# Fitting a nanobody to a bacterial stress response protein

The surface covered by this nanobody belongs to a stress response protein from Enterobacteriaceae. It combines a patch of beta sheet, a phenylalanine from a helix and a loop in which a valine and a proline sit among polar and charged residues. All structures and outcomes here came from computation, and none from experiment.

Target sequence: MQKKMTVDFANTMHDGASVSLRGNLISHKGEDRYVFRDKSGEINVVIPAAVFDGREVQPDQMINISGSLDKKSAPAVVRVTHLQK

Starting nanobody: QVQLQESGGGLVMTGGSLRLSCAVSGRNASRLDMAWFRQAPGKEREFVSGMSWNGVLKYSADSVKDRFTISRDKTKNTVYLQMNSLKPEDTAVYYCAALSEDVTFYEIKAEDVKYWGQGTQVTVSS

This is the structural model for those sequences.
């Protein structure tokens, strides 16, 4: 099982790094873009509809996400490939 | 440029159910994050339930969490509020609302609303 890291640590990693986070999906920024938050901070995430797979989330519900860090543009985003409630 | 038209309000007995509908029309109507608000006499307009455009992110006020469900039919561009186990304190004018971008879903406020509907009255009798 992949170890969960914090948002602030994920932000220090290289472009393309694999990240695994636990926190809350707190905002929608349009299309597939969201803000993800844990106790250490916030990070932008891209979560395609297929990754949700018909599931719903609430902003007060802790979820696990994993994917890759994309630092090619500012601000960095996590491109999520797996989501677990 | 976006129009919201509510329907489905009326008089219902305590413990009853109603389904409110909100027809959404205009440019990019299917891509709007949506919410329901309500306003009881003498009170401020308060958040009831909201959802992201794709239905994935949903949040409801604690007072209605187990009784009200927001949903959307994208093919009809219609947003619903299913209200079950209604109580006299649910009596209010209910408003469909289209939200601005970049809204914090655990803290949806009237300031976050870009377009309001006209409102529909729900009255819950004893």
């Amino acid at each position: 099982m992949q170890k969960k890291m914090t948002v602030d640590f994920a932000n220090t990693m290289h472009d393309g790094a694999s990240v695994s986070l636990r926190g809350n999906l707190i905002s929608h920024k349009g299309e597939d873009r969201y803000v993800f938050r844990d106790k250490s901070g916030e990070i932008n995430v891209v979560i395609p509809a297929a990754v949700f797979d018909g599931r719903e989330v609430q902003p007060d519900q802790m979820i696990n996400i994993s994917g890759s860090l994309d630092k090619k543009s500012a601000p960095a985003v996590v491109r999520v490939t797996h989501l677990q409630k | 440029q976006v129009q919201l038209q509510e329907s489905g309000g009326g008089l219902v007995m305590t413990g009853g159910s109603l389904r409110l509908s909100c027809a959404v029309s205009g440019r990019n109507a299917s891509r709007l994050d949506m919410a329901w608000f309500r306003q009881a006499p003498g009170k401020e307009r308060e958040f009831v339930s909201g959802m992201s455009w794709n239905g994935v992110l949903k949040y409801s006020a604690d007072s209605v969490k187990d009784r009200f469900t927001i949903s959307r039919d994208k093919t009809k561009n219609t947003v619903y509020l299913q209200m079950n186990s209604l109580k006299p304190e649910d009596t209010a004018v209910y408003y469909c609302a289209a939200l601005s971008e970049d809204v914090t879903f655990y803290e949806i406020k009237a300031e976050d609303v870009k377009y309001w509907g006209q409102g529909t009255q729900v009255t819950v009798s004893s």

Residues are numbered sequentially along each chain, without an antibody numbering scheme. Of the nanobody's three binding loops, CDR2 began alongside the target's E56 to P59 stretch, with binder V56 and K58 pairing their backbones with that of target V57. CDR3 made backbone hydrogen bonds to the target strand at I26 and H28, and D33 in CDR1 also bonded to H28. Each variant was built from the best design so far, called the working design, and compared with it.

1. T104I/Y106L, both in CDR3, was predicted to bind more tightly than the start and became the working design. Binder T104 had only grazed the target, whereas isoleucine rested against target I26. Binder L106 gave up the tyrosine's contact with target I26 and its hydrogen bond to R37, settling against P59 and D60. Binder R31 also gained a salt bridge to target E31. Better-matched nonpolar surfaces may have outweighed the lost bond, though neither mutation can be credited alone.

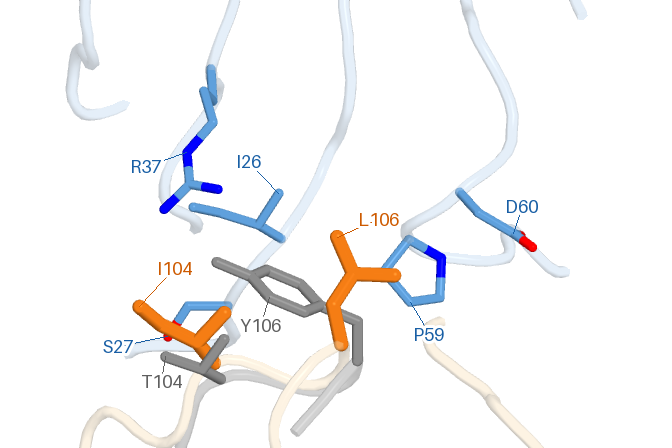
T104I/Y106L near target I26, R37, P59 and D60, with old side chains in gray, new ones in orange and target residues in blue. Throughout, dashed lines are the polar contacts of just the one model drawn; the discussion ignores those that don't recur across predictions.

2. E107R: no real change in predicted binding. This CDR3 glutamate had no lasting contact with the target, and the arginine put a positive charge near target R37. Any repulsion was apparently minor or offset by contacts shifting elsewhere. The working design kept E107.

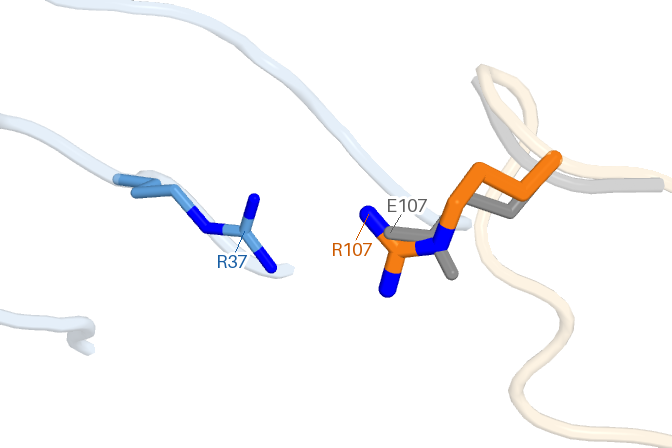
The E107R mutation with target R37.

3. The L57T/Y59A mutations severely compromised modelled affinity and were dropped. In CDR2, L57 had nestled against target S27, V57 and P59, while Y59 covered P59 and D60. The variant could not be placed reliably on the target, so its contacts are unknown, but shrinking both side chains plausibly stripped away much of the packing around the proline.

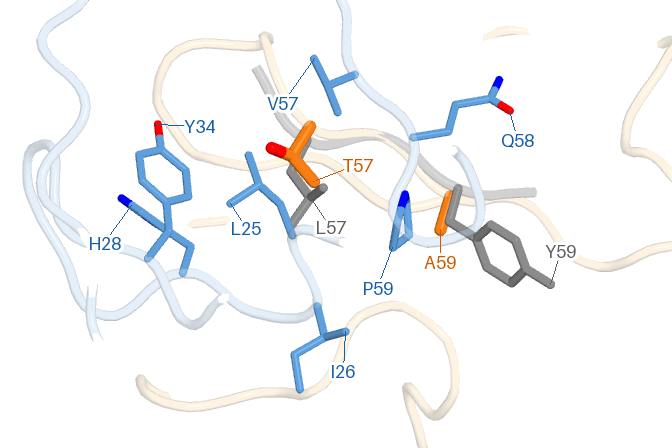
L57T/Y59A with target residues including L25, V57, Q58 and P59.

4. With L57W, computed binding deteriorated sharply against the working design, and leucine stayed. No dependable binding arrangement emerged. Tryptophan is also hydrophobic, so the likely problem was bulk: its rigid double ring may not fit the space among target S27, V57 and P59.

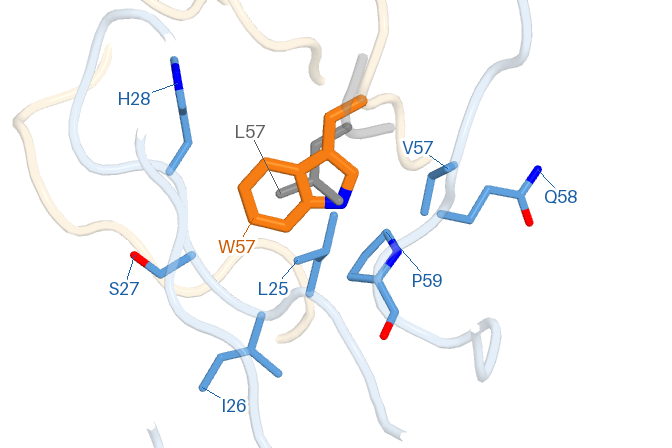
L57W beside the target's L25 to H28 and V57 to P59 segments.

5. Y59F/F105P was expected to bind far more loosely and was set aside, with its position on the target unresolved. F105 in CDR3 had touched target P59 and shared a backbone hydrogen bond with I26. Proline lacks an amide hydrogen and restricts the backbone, so it may have disrupted that pairing. Removing the hydroxyl of binder Y59, which had lain against target P59 and D60, could also have contributed.

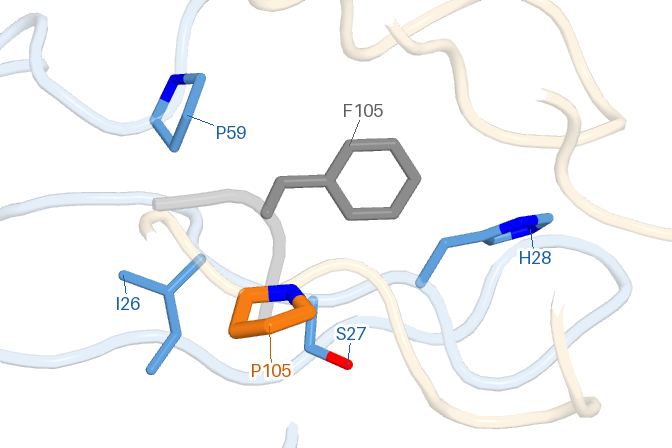
F105P laid onto the earlier design's pose, with target I26, S27, H28 and P59.

6. L57F/I104V: a much worse binder by prediction, and not kept. Binder F57 spread across target L25 to H28 and still reached P59, but lost the leucine's contact with V57. The shorter V104 only brushed target I26, and binder D102 lost its salt bridge to target K29. The ring may have crowded the strand while the valine left a gap, so wider contact need not mean a better fit.

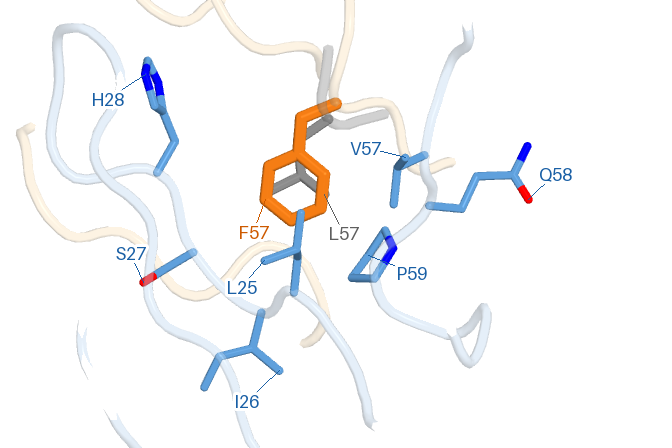
L57F among target L25, I26, S27, H28, V57 and P59.

7. The N54H/V56S mutations in CDR2 left predicted affinity about where it was, and the working design stood. Binder H54 lost the asparagine's hydrogen bond to target Y34. Serine at 56 preserved both the valine's contact with target F52 and its backbone bond to V57, and binder D102 gained a backbone bond to target H28. The gains and losses may simply have balanced.

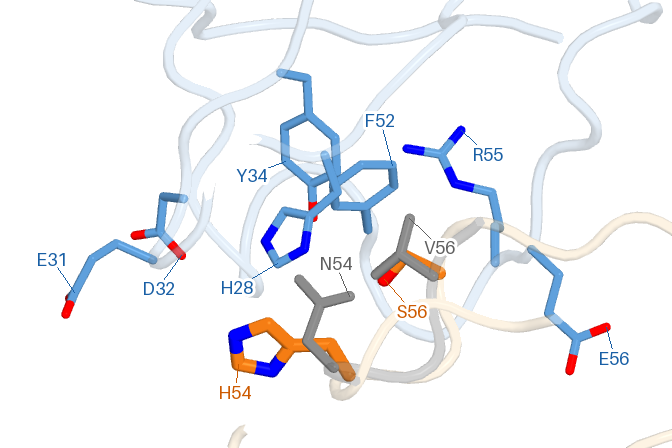
N54H/V56S near target E31, D32, Y34 and F52.

8. With Y59F/L106F, modelled binding deteriorated, and neither mutation was retained. Both new rings touched target P59, and binder F106 also reached target I26, but both positions lost contact with target D60. Poorer coverage of that end of the loop could explain the decline, although this pair could not show which change mattered more.

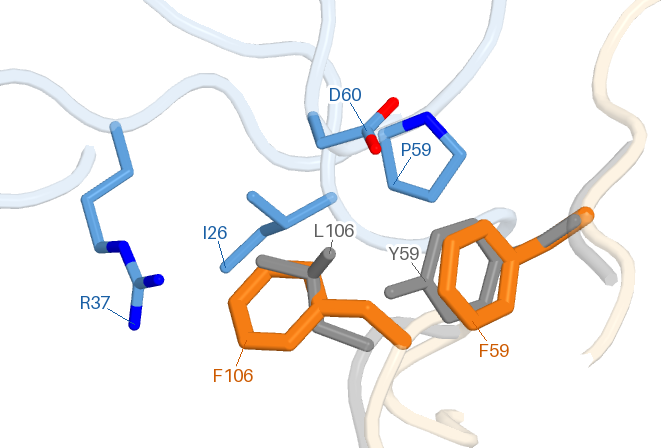
Y59F/L106F with target I26, R37, P59 and D60.

9. V103I/I104A was predicted to be looser than the working design and was discarded. These CDR3 neighbours both lost their hold on the target strand: position 103 no longer made its backbone hydrogen bond to S27, and alanine at 104 hardly reached I26. The salt bridge from binder R31 to target E31 also disappeared. As in variant 6, a smaller residue at 104 accompanied a loss, suggesting that the isoleucine's reach was useful.

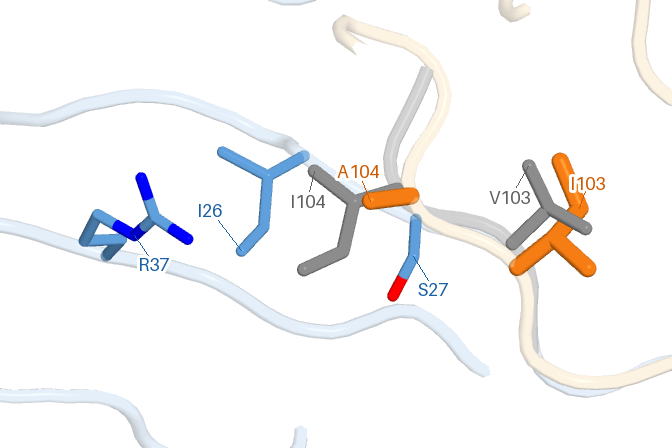
V103I/I104A alongside target I26, S27 and R37.

10. D33E/S52R: a far worse predicted binder, with no trustworthy placement, and so not adopted. D33 in CDR1 had hydrogen bonded to target H28, and S52 in CDR2 had sat against the same histidine. Both replacements are longer, arginine greatly so, and they may have overfilled a spot suited to short side chains.

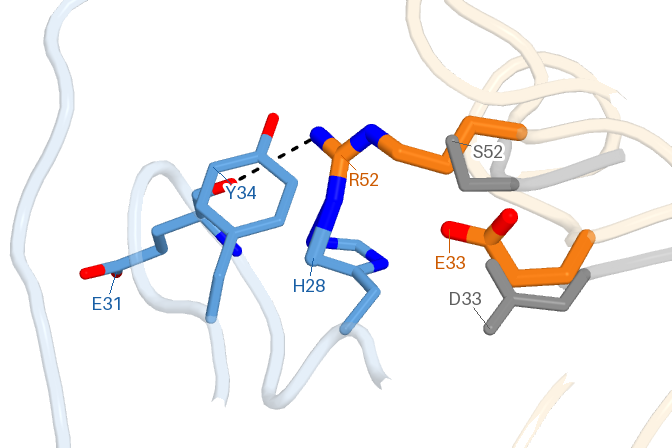
D33E/S52R with target H28, E31 and Y34.

11. The G55R/V56D mutations badly compromised computed affinity and were rejected. Binder G55 had only skimmed target E56, while V56 lay against F52 and paired with the backbone of V57. The variant's bound structure was too uncertain to interpret. A carboxylate beside the phenylalanine could be costly to pull out of water, and replacing glycine may have strained CDR2.

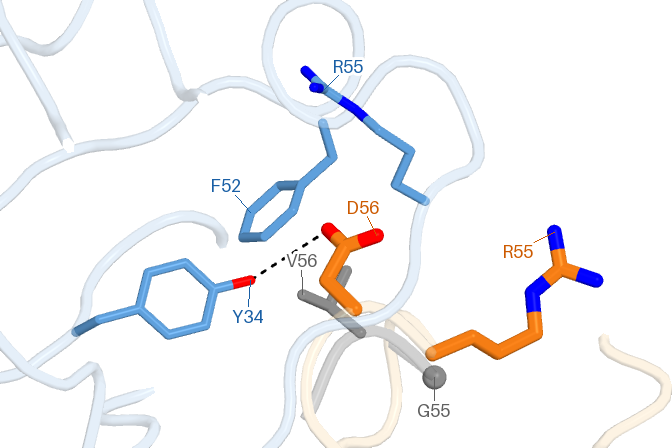
G55R/V56D near target Y34, F52 and R55.

12. With L57P, predicted binding fell steeply, no reliable complex was obtained, and leucine again stayed. Position 57 lies between the CDR2 residues whose backbones bonded to target V57. Proline could have distorted that stretch while also removing the leucine's reach toward target S27 and P59.

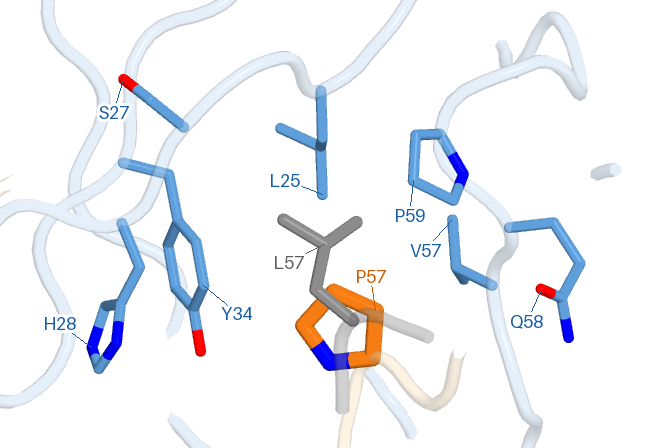
L57P with target residues including S27, V57, Q58 and P59.

13. W53F/G55H was expected to bind more loosely and was not carried forward. In CDR2, F53 touched target H28, G30 and E31 just as tryptophan had, and H55 remained as marginal to target E56 as glycine. Binder Y59 slipped off target D60 while D33 gained packing against target H28, but the contacts offered no clear explanation.

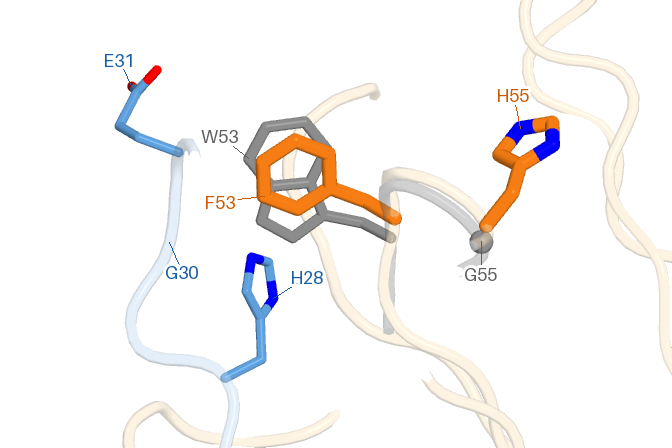
W53F/G55H beside target H28, G30 and E31.

14. V56I/A110P: a better binder in the modelling, and the new working design. Isoleucine kept the valine's contacts with target F52 and V57 and extended to Y34, a natural partner for extra nonpolar surface. Binder N54 gained hydrogen bonds to target H28 and the E31 backbone, while D33 lost its bond to H28. Position 110 made no persistent target contact before or after, though proline might have steadied CDR3, so the credit cannot be divided.

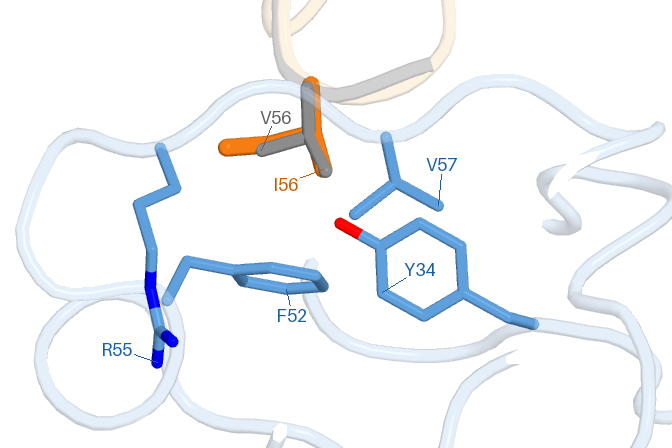
V56I with target Y34, F52, R55 and V57.

15. The L106F mutation compromised predicted affinity, so L106 remained. Phenylalanine kept the leucine's contacts with target P59 and D60 and added N24 and I26, yet binder Y59 lost touch with D60. Made alone this time, the change echoed variant 8 and suggested that a ring here interferes with neighbouring packing.

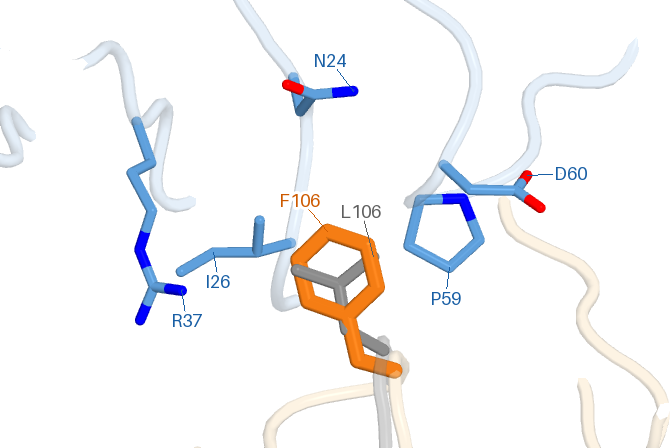
L106F among target N24, I26, R37, P59 and D60.

16. With D33T/I56R, computed binding deteriorated greatly, and the working design was unchanged. Binder T33 lost even the aspartate's faint contact with target H28. R56 held on to target F52 and V57 but traded Y34 for A49, and binder I104 came away from target I26. As in variant 11, a charge beside the aromatic patch may have been unfavourable, although each case involved a second mutation.

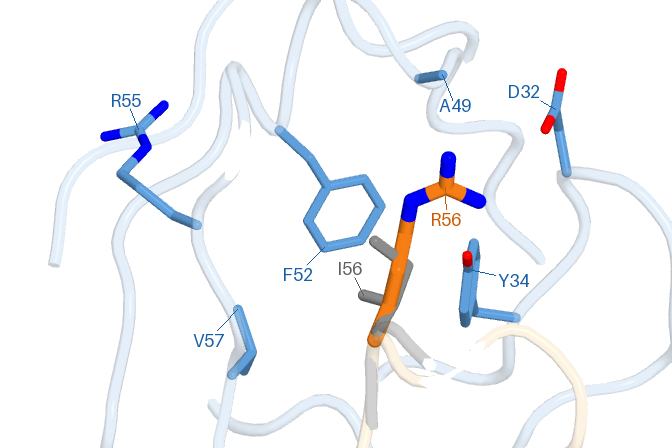
I56R near target Y34, A49, F52 and V57.

17. W53S was predicted to bind more tightly and became the working design. Tryptophan had covered target H28, G30 and E31, whereas serine scarcely met H28. Binder D33 now packed against that histidine and regained its hydrogen bond, as N54 lost its own bond to it, and binder L57 picked up target Q58. Removing the bulky ring, which phenylalanine had not done, may have let the surrounding residues settle closer.

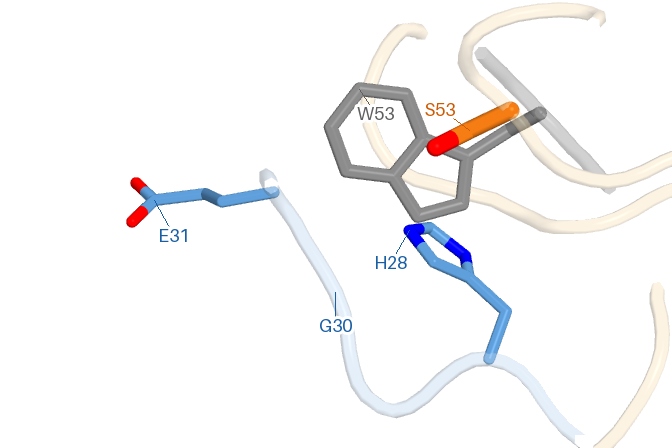
W53S with target H28, G30 and E31.

The best design overall was variant 17, carrying W53S/V56I/T104I/Y106L/A110P. It was predicted to bind far better than the starting nanobody, and its interface was modelled with confidence.

Final sequence: QVQLQESGGGLVMTGGSLRLSCAVSGRNASRLDMAWFRQAPGKEREFVSGMSSNGILKYSADSVKDRFTISRDKTKNTVYLQMNSLKPEDTAVYYCAALSEDVIFLEIKPEDVKYWGQGTQVTVSS

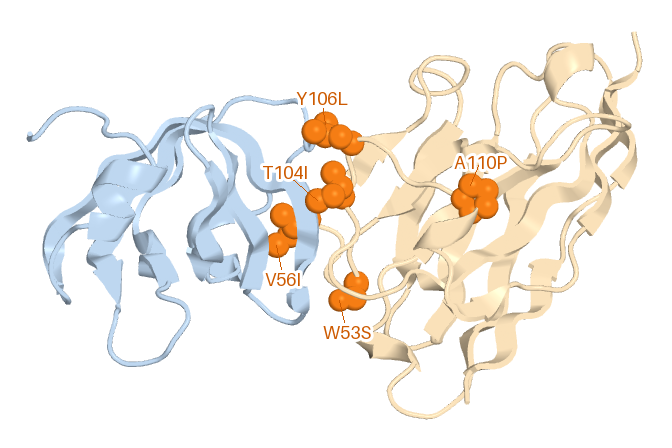
The whole final complex, with the target in pale blue, the nanobody in pale orange and side chains that differ from the start as orange spheres.

For this target, the predictions favored a binder that pairs backbone to backbone with both the loop and the strand: binder positions 56 and 58 with target V57, and 105 with target I26. Around those bonds they favored medium-sized aliphatic side chains, namely isoleucine at 56 against target F52, leucine at 57 between strand and loop, isoleucine at 104 on I26 and leucine at 106 on P59 and D60. The two leucines had support from single mutations, while the isoleucines were only tested in pairs. Binder Y59 and F105 completed the packing around target P59.

Near target H28, the preferred design used short polar residues: D33, S52 and S53. Binder N54 hydrogen bonded to target Y34 and the E31 backbone, and salt bridges joined binder K58 to target E56 and binder D102 to target K29.

The predictions argued most strongly against replacing L57, and also against phenylalanine at 106. Paired mutations gave less certain warnings against charge at 56, proline at 105, smaller residues at 104 and longer ones at 33 and 52. Overall, they favored side chains that fit the available space over larger ones that touched more of the target.